# Design review: a minibinder for a SWIM-type domain-containing protein

The target was a SWIM-type domain-containing protein from Chrysomeloidea.

Target sequence: MILRSLDNKMFQKSVVSDLAVEALREAERTYKMTGILEEHILENLYSFFGDNLLSATELLDKCKLIQYTLQEDTRSVYKIITSKEQCTIYDNINFCHCETFRVDVLEKGESFTCKHVLAVKLGKIMNMATKEVVSGAQMVEFLNEQFISLTES

Starting binder: DEEKYEKKIEKFEEVIKLMEKLLKKVENKKYKSDLSMLLKAAKKVSEILSEKFEKYKKGEISSKKFRKYLYAAAFFTSPDMKEFLEEIIEDLD

A model of the two together, with the target as the first chain:
């Protein structure tokens, strides 16, 4: 009985356009075929993500991107590391602790996502992540890092 | 908006209860591993939120600061989290 469908009242509604999701899938497909993100693909992505696309590419140019996973093929946690910041993004969850996500995505509904989530999506497409296998305890610690920073502020 | 915050906390706690029920039933090792990790993180956030909400009600932290903690729970109530849990539910059948 409890297993038929979820009550939508517990969950937020999606703000991400199906067309934006399809644009990312097309970018992935063409990258696998050509090895580059062609201009027309970037122009299409820009139409959905705007300046966040530019910010995401700038972030990828200067960051270390690490994909953490358990030994088996499970969901991943990504870390974006620069000299100035670290950010933790759970794979396939459109969420970030950054102020842009809170204000522009959650509060205003004016953006689909932030540069950090988009950078992870693009980094996955372009195979930019270093993969590391970690323990379950380490994975829980990574997930909690973004929440612990709130308690320290 | 104490009442508004309380309702959002209740929704988050309902998701935790759902995750606990699913964890007892799931047999797929990958889903069980993922769900276990997410539930541990969610329970940690719930403990922090409960503590901070009591401080907010006493006037010890501002509404603006409390909202930052509350937004952490939005990870677990996101539409992508809903999709993940639905995926697990479908696997039970």
């Amino acid at each position: 009985m409890i297993l038929r469908s979820l009550d939508n009242k517990m969950f937020q509604k999606s703000v991400v356009s199906d067309l934006a999701v399809e644009a990312l899938r097309e970018a992935e497909r063409t990258y696998k075929m050509t090895g580059i993100l062609e201009e027309h693909i970037l122009e299409n992505l820009y139409s959905f993500f705007g300046d966040n696309l530019l910010s995401a590419t700038e972030l990828l140019d200067k960051c270390k991107l690490i994909q953490y996973t358990l030994q088996e093929d499970t969901r991943s946690v990504y870390k974006i590391i620069t000299s100035k910041e670290q950010c933790t993004i759970y794979d396939n969850i459109n969420f970030c602790h950054c102020e842009t996500f809170r204000v522009d995505v959650l509060e205003k509904g004016e953006s689909f996502t932030c540069k950090h989530v988009l950078a992870v999506k693009l980094g996955k497409i372009m195979n930019m992540a270093t993969k590391e296998v970690v323990s379950g305890a380490q994975m829980v610690e990574f997930l909690n890092e973004q929440f612990i920073s709130l308690t320290e502020s | 908006d104490e009442e508004k915050y309380e309702k959002k906390i209740e929704k988050f706690e309902e998701v935790i209860k759902l995750m606990e029920k699913l964890l007892k039933k799931v047999e797929n090792k990958k889903y069980k591993s993922d769900l276990s990790m997410l539930l541990k993180a969610a329970k940690k956030v719930s403990e922090i939120l409960s503590e901070k909400f009591e401080k907010y009600k006493k006037g010890e932290i501002s509404s603006k600061k409390f909202r930052k903690y509350l937004y952490a729970a939005a990870f677990f109530t996101s539409p992508d989290m809903k999709e993940f849990l639905e995926e697990i539910i479908e696997d039970l059948d």

All structures and binding outcomes here were predicted from modelled interfaces, and none was measured.

## 1. L85E/L92M

L85E/L92M was predicted to impair binding severely relative to the starting binder, which remained the template. Binder L85, in helix 4, had rested against target F11, while binder L92 had no consistent contact. The variant could not be placed reliably on the target. Putting a charge against an aromatic ring was the likelier cause, though the changes were not separated.

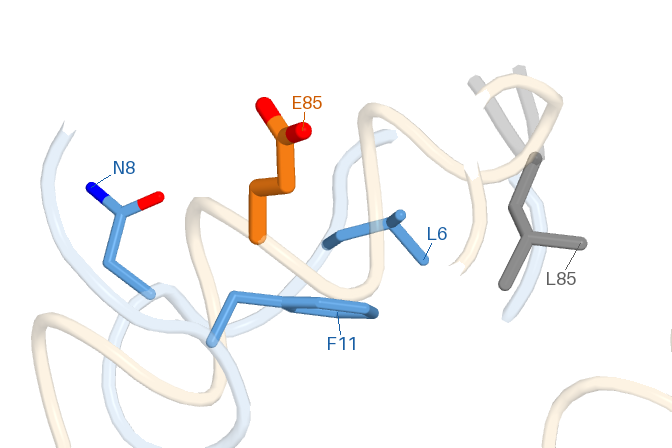
L85E overlaid on the template's pose near target L6, N8 and F11, with the old side chain gray, the new one orange and target residues blue. Here and below, any dashes link polar atoms that lie close in one sampled model; the discussion ignores those that don't recur across predictions.

## 2. D80E/E86F

With D80E/E86F, predicted affinity slipped, and the template was kept. In helix 4, binder D80 had touched target I93 and hydrogen-bonded to the N94 backbone. The longer glutamate reached target N92 and I93 but lost that bond, which may explain the decline. Binder F86 still touched target L6, although nearby binder K82 stopped packing against target N8.

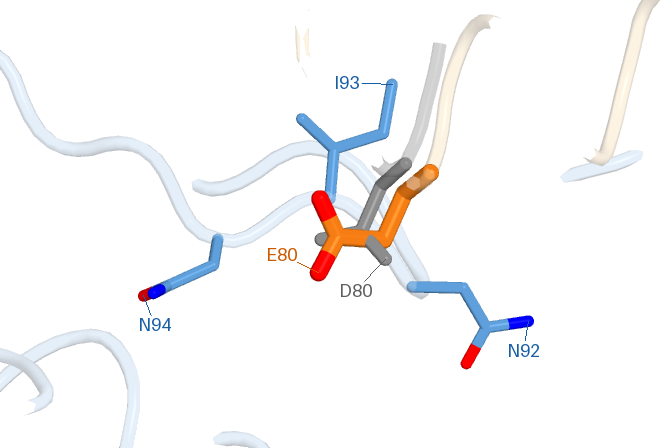
D80E beside target N92, I93 and N94.

## 3. A72L

The A72L variant was expected to bind on par with the template, and was not adopted. Binder A72, in helix 3, lay against target F147. Leucine kept that contact and also reached target L150, but the extra hydrophobic contact brought no evident benefit.

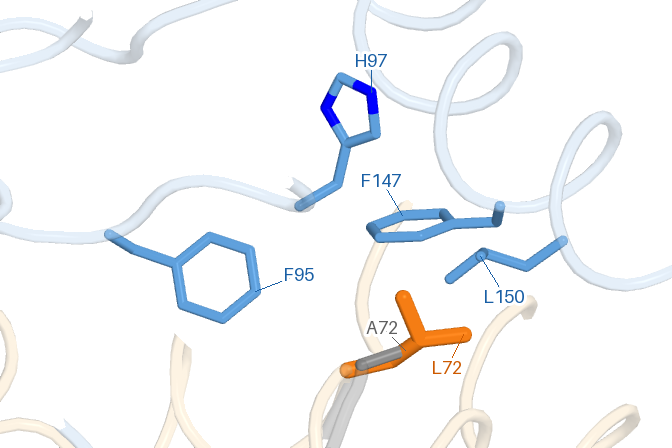
A72L among target F95, H97, F147 and L150.

## 4. Y69F/L85E

Carrying Y69F/L85E, the design was predicted to be a far weaker binder than the template, and was dropped. Binder Y69, in helix 3, had touched target L150 and T151, but the variant had no reliable pose for comparison. The change shared with design 1 suggested that glutamate was poorly tolerated against target F11.

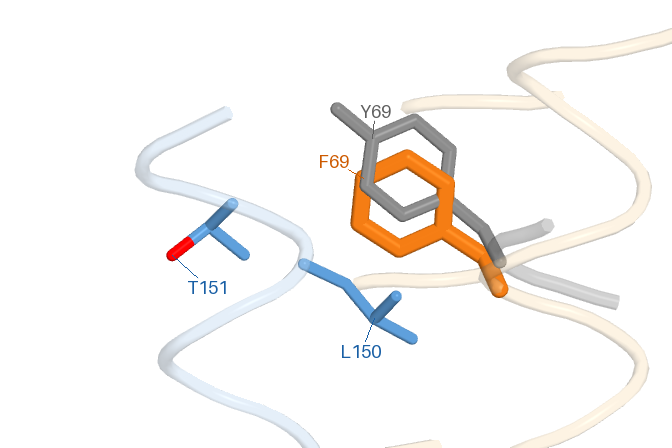
Y69F overlaid on the template's pose near target L150 and T151.

## 5. Y71H/F84Y

The prediction was that Y71H/F84Y strengthened binding, and this design became the template. In helix 3, binder Y71 had touched target R102 and hydrogen-bonded to E107. Histidine instead settled against target F95, H97 and R102 and bonded to the C96 backbone, while binder R67 formed a salt bridge with target E107, despite lying near the target's positive R102.

In helix 4, binder Y84 lay against target R75 as phenylalanine had, though binder E87 lost its salt bridge there. The compact, polar histidine offered a plausible explanation for the gain, but neither change was tested alone.

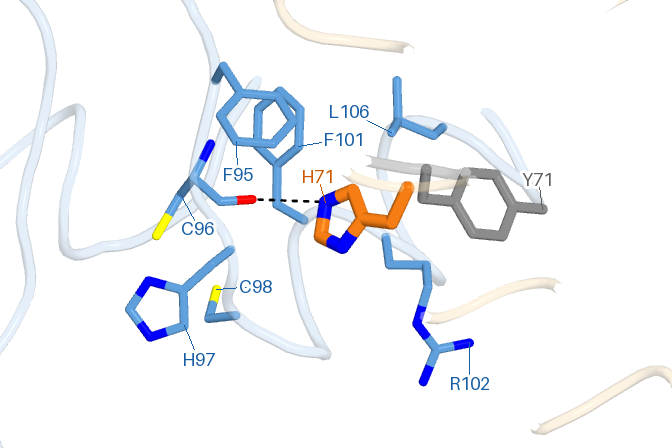
Y71H near target F95, C96, H97 and R102.

## 6. L22D/H71Y

Once L22D/H71Y was made, the binder was predicted to grip far more loosely than the template, which was retained. Binder L22, in helix 1, had only grazed target I2, and aspartate made no lasting contact. The restored tyrosine kept the bond to target C96, but binder R67 lost its salt bridge to target E107. A charge replacing leucine may also have disturbed the binder's own packing.

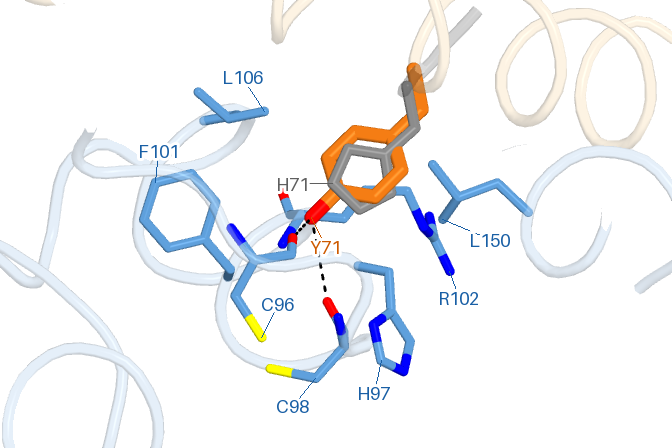
H71Y near target C96, H97, R102 and L106.

## 7. F76S

F76S was expected to impair binding greatly, and was discarded. Binder F76, in helix 3, had packed against target F147, and with serine no dependable pose emerged. This single change suggested that a small polar group could not replace the ring's hydrophobic bulk.

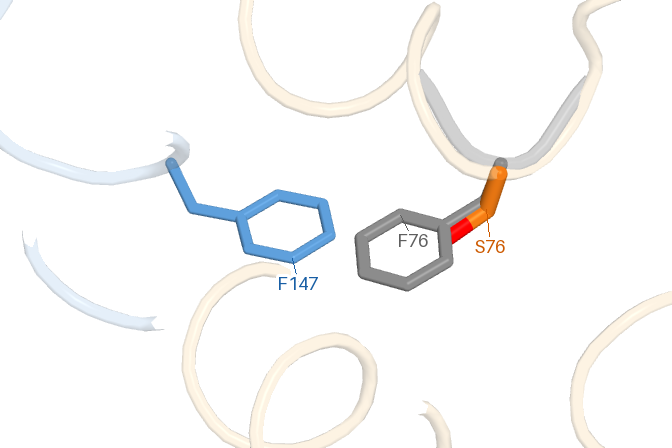
F76S beside target F147.

## 8. S33V/F75W

With S33V/F75W, computed affinity fell sharply, so the template stood. In helix 2, valine turned binder S33's glancing contact with target L70 into a fuller one. In helix 3, tryptophan kept binder F75's contacts with target Y90, I93 and F95 but exchanged F147 for L143. Binder F76 also lost target F147, suggesting that the larger ring disrupted this aromatic cluster. Valine may have contributed too, since binder M37 lost target L70.

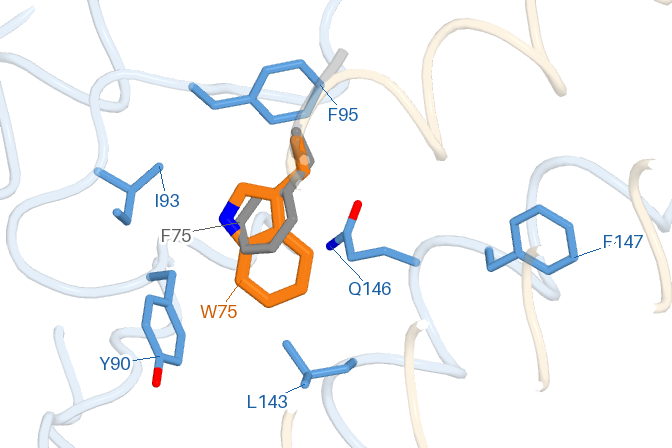
F75W among target Y90, I93, F95, L143 and F147.

## 9. E14Q

For E14Q, binding was expected to match the template's, and the change was not kept. Binder E14, in helix 1, had touched target M10, whereas glutamine found no regular partner. Both that contact and the charge seemed dispensable.

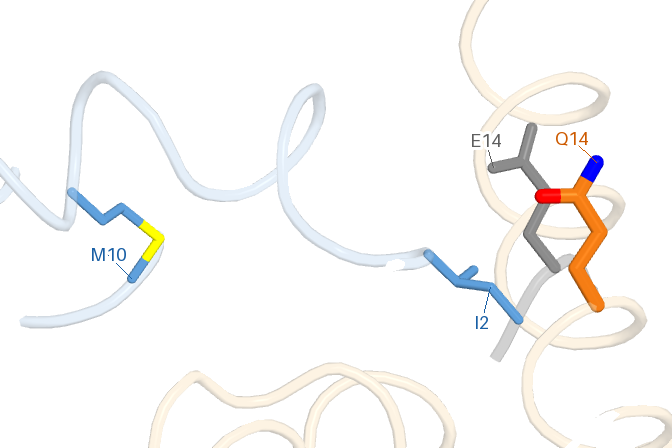
E14Q near target I2 and M10.

## 10. K52R/D80A

Carrying K52R/D80A, the design was predicted to bind far more weakly than the template, and was set aside. Binder K52, in helix 2, had no stable contact, and arginine only brushed target T151. Binder A80 touched target I93 and N94 but lost aspartate's bond to the N94 backbone. The pose shifted, and binder K11, E14 and V15 lost target M10. As in design 2, the missing bond was a plausible cause.

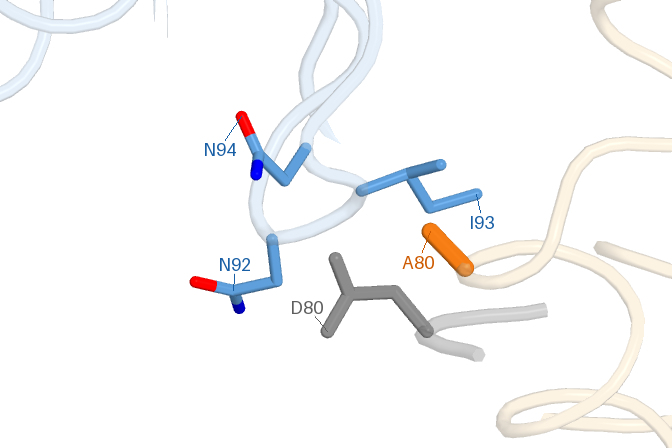
D80A beside target N92, I93 and N94.

## 11. H71F/K82E

The modelling suggested that H71F/K82E weakened binding, and the template stayed. Binder F71 added contacts with target L106 and L150 but could not hydrogen-bond to C96. In helix 4, binder K82 had touched target N8 and F11, whereas glutamate touched L6. The binder shifted, and its V15 lost target M10 and F11. Either the lost bond or the charge reversal could have been responsible.

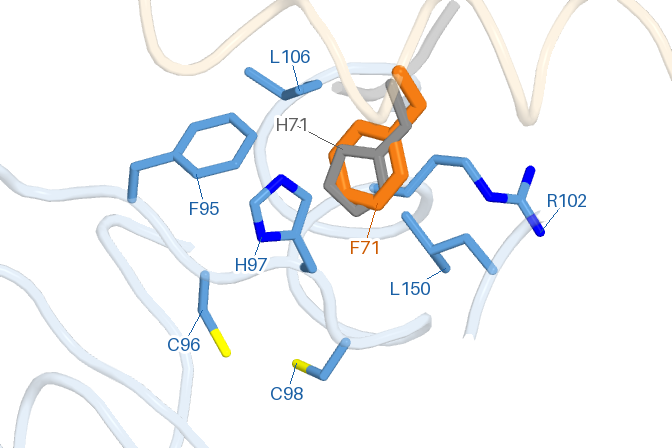
H71F near target F95, C96, H97, R102, L106 and L150.

## 12. E14W/H71F

With E14W/H71F in place, the binder was expected to hold the target more loosely than the template did, and neither change was kept. Binder W14 covered target M10 and F11, while binder V15 lost M10. Binder F71 again made broader contact without bonding to target C96, and binder R67 lost its salt bridge to target E107. Both H71F designs hinted that extra packing was a poor substitute for histidine's polar fit.

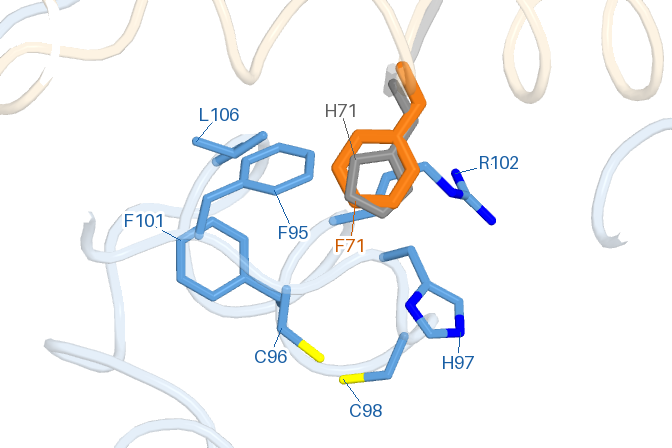
H71F near target F95, C96, H97, F101, R102 and L106.

## 13. K30S

K30S was predicted to improve binding, and this design became the template. Binder K30, in helix 2, had leaned on target T74, while serine touched D73. Binder D34 now reached target T74 and hydrogen-bonded to the R75 backbone, and binder M81 met target I93. Removing the long lysine apparently let the helix sit more closely against this target loop.

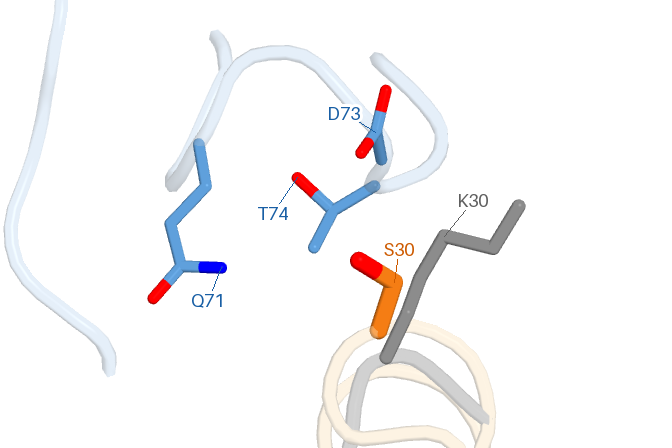
K30S beside target Q71, D73 and T74.

## 14. Y69F/A72L

With Y69F/A72L, modelled affinity dropped below that of the new template, which was kept. Lacking tyrosine's hydroxyl, binder F69 lost the bond to the target's E152 backbone, and it also left target S149. Binder L72 touched target F147 and L150, as alanine already had. Binder D34 and A74 lost hydrogen bonds to target R75 and Q12, respectively, suggesting a wider disturbance.

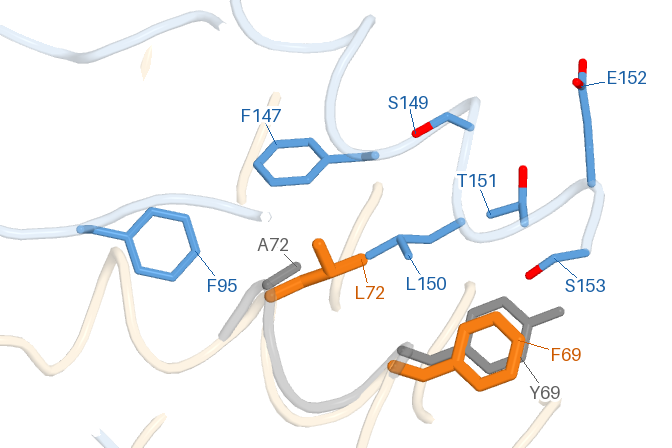
A72L and Y69F near target F147, S149, L150 and E152.

## 15. A72L

For A72L alone, binding was expected to be far weaker than the template's, and the change was rejected. Leucine reached no new partner, while binder S30 and D34 lost the loop contacts gained in design 13, and D34 approached the like-charged target D73. Since A72L had been neutral in design 3, its bulk seemed costly only in this template's fit. The contacts did not clearly explain why adding Y69F had softened the loss.

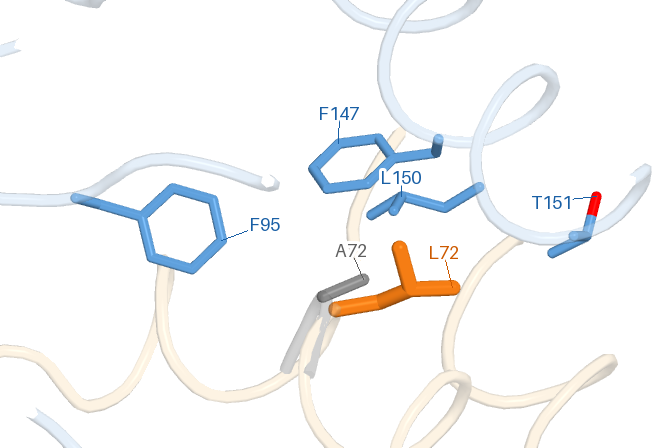
A72L among target F95, F147, L150 and T151.

## 16. I48F/S78H

Carrying I48F/S78H, the design was modelled as a weaker binder than the template, and was not taken forward. In helix 2, binder F48 touched target T151 where isoleucine had touched L150. Binder S78, in the loop before helix 4, had skimmed target F11, Q12 and I93. Histidine engaged target I93, N94 and F95 and bonded to the N94 backbone. Losses elsewhere may have outweighed this, including binder R67's salt bridge and binder E86's bond to target L6.

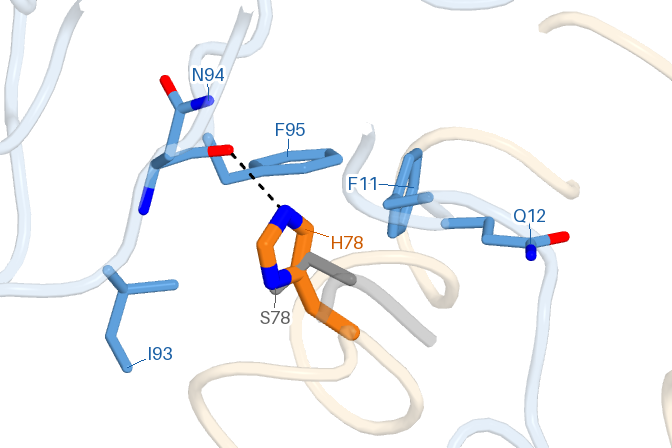
S78H among target F11, Q12, I93, N94 and F95.

## 17. S78H

The prediction was that S78H alone weakened binding greatly, so the template was unchanged. Histidine again bonded to the target's N94 backbone, but binder S30, D34 and Y69 lost packing against target D73, R75 and L150, respectively. The larger residue may have gained its local bond at the expense of the overall fit. The contacts left the milder loss with I48F unexplained.

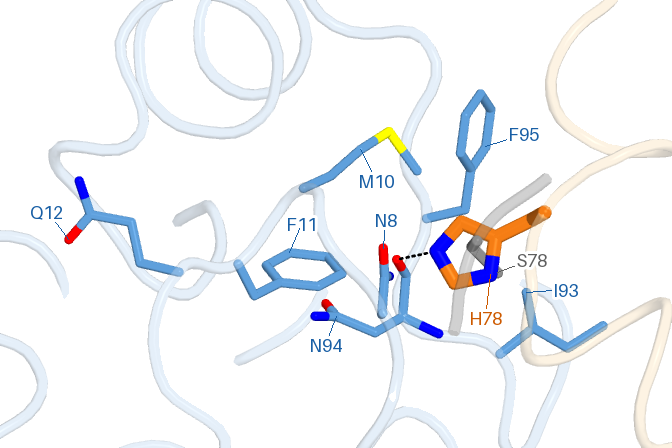
S78H near target F11, Q12, I93 and N94.

## 18. K44Q/Y69F

Once K44Q/Y69F was made, the binder was predicted to grip more loosely than the template, and both changes were dropped. In helix 2, glutamine turned binder K44's faint contact with target N144 into a hydrogen bond. Binder F69 stayed against target S149 and L150 but lost the bond to the E152 backbone. That loss was the likelier cause, although Y69F was never tested alone.

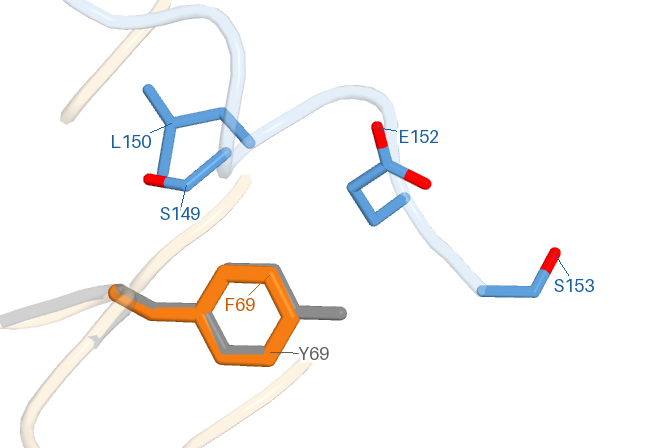
Y69F beside target S149, L150, E152 and S153.

## The best design and what the target wanted

Design 13, carrying K30S/Y71H/F84Y, was the best overall, with a confidently modelled interface and far better predicted binding than the start.

Final binder: DEEKYEKKIEKFEEVIKLMEKLLKKVENKSYKSDLSMLLKAAKKVSEILSEKFEKYKKGEISSKKFRKYLHAAAFFTSPDMKEYLEEIIEDLD

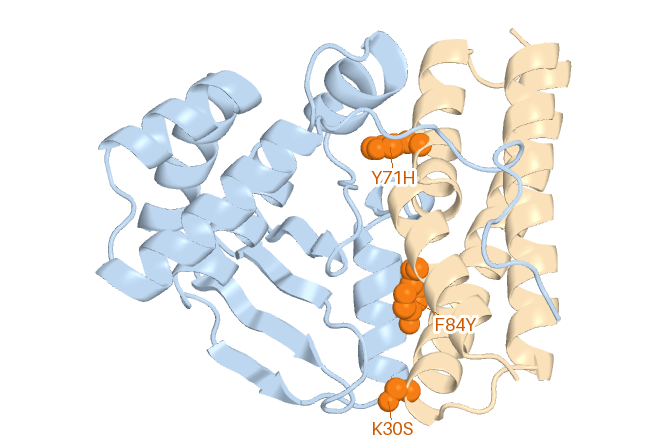
The final complex, with the target pale blue, the binder pale orange and the side chains changed by K30S/Y71H/F84Y as orange spheres.

The predictions favored a hydrophobic centre, with binder F75 against target Y90, I93, F95 and F147, binder F76 against target F147, and binder L85 against target F11. Around it, they favored polar side chains able to reach the target's backbone: binder D34 to target R75, Y69 to target E152, H71 to target C96 and D80 to target N94. Of these positions, only binder F76 was changed in isolation, and D34 was never varied, so the other preferences were less certain. Binder T77's bonds to target Q12 also went untested.

Small side chains were favored at binder position 30, beside the target's D73 to R75 loop, and, with serine there, at positions 72 and 78. The predictions argued against a small polar residue at binder position 76 and, more tentatively, against acidic residues at 22, 82 or 85, tryptophan at 75, and phenylalanine at 69 or 71. Overall, they favored preserving the backbone hydrogen bonds and the fit of the whole interface over enlarging a side chain for a local contact.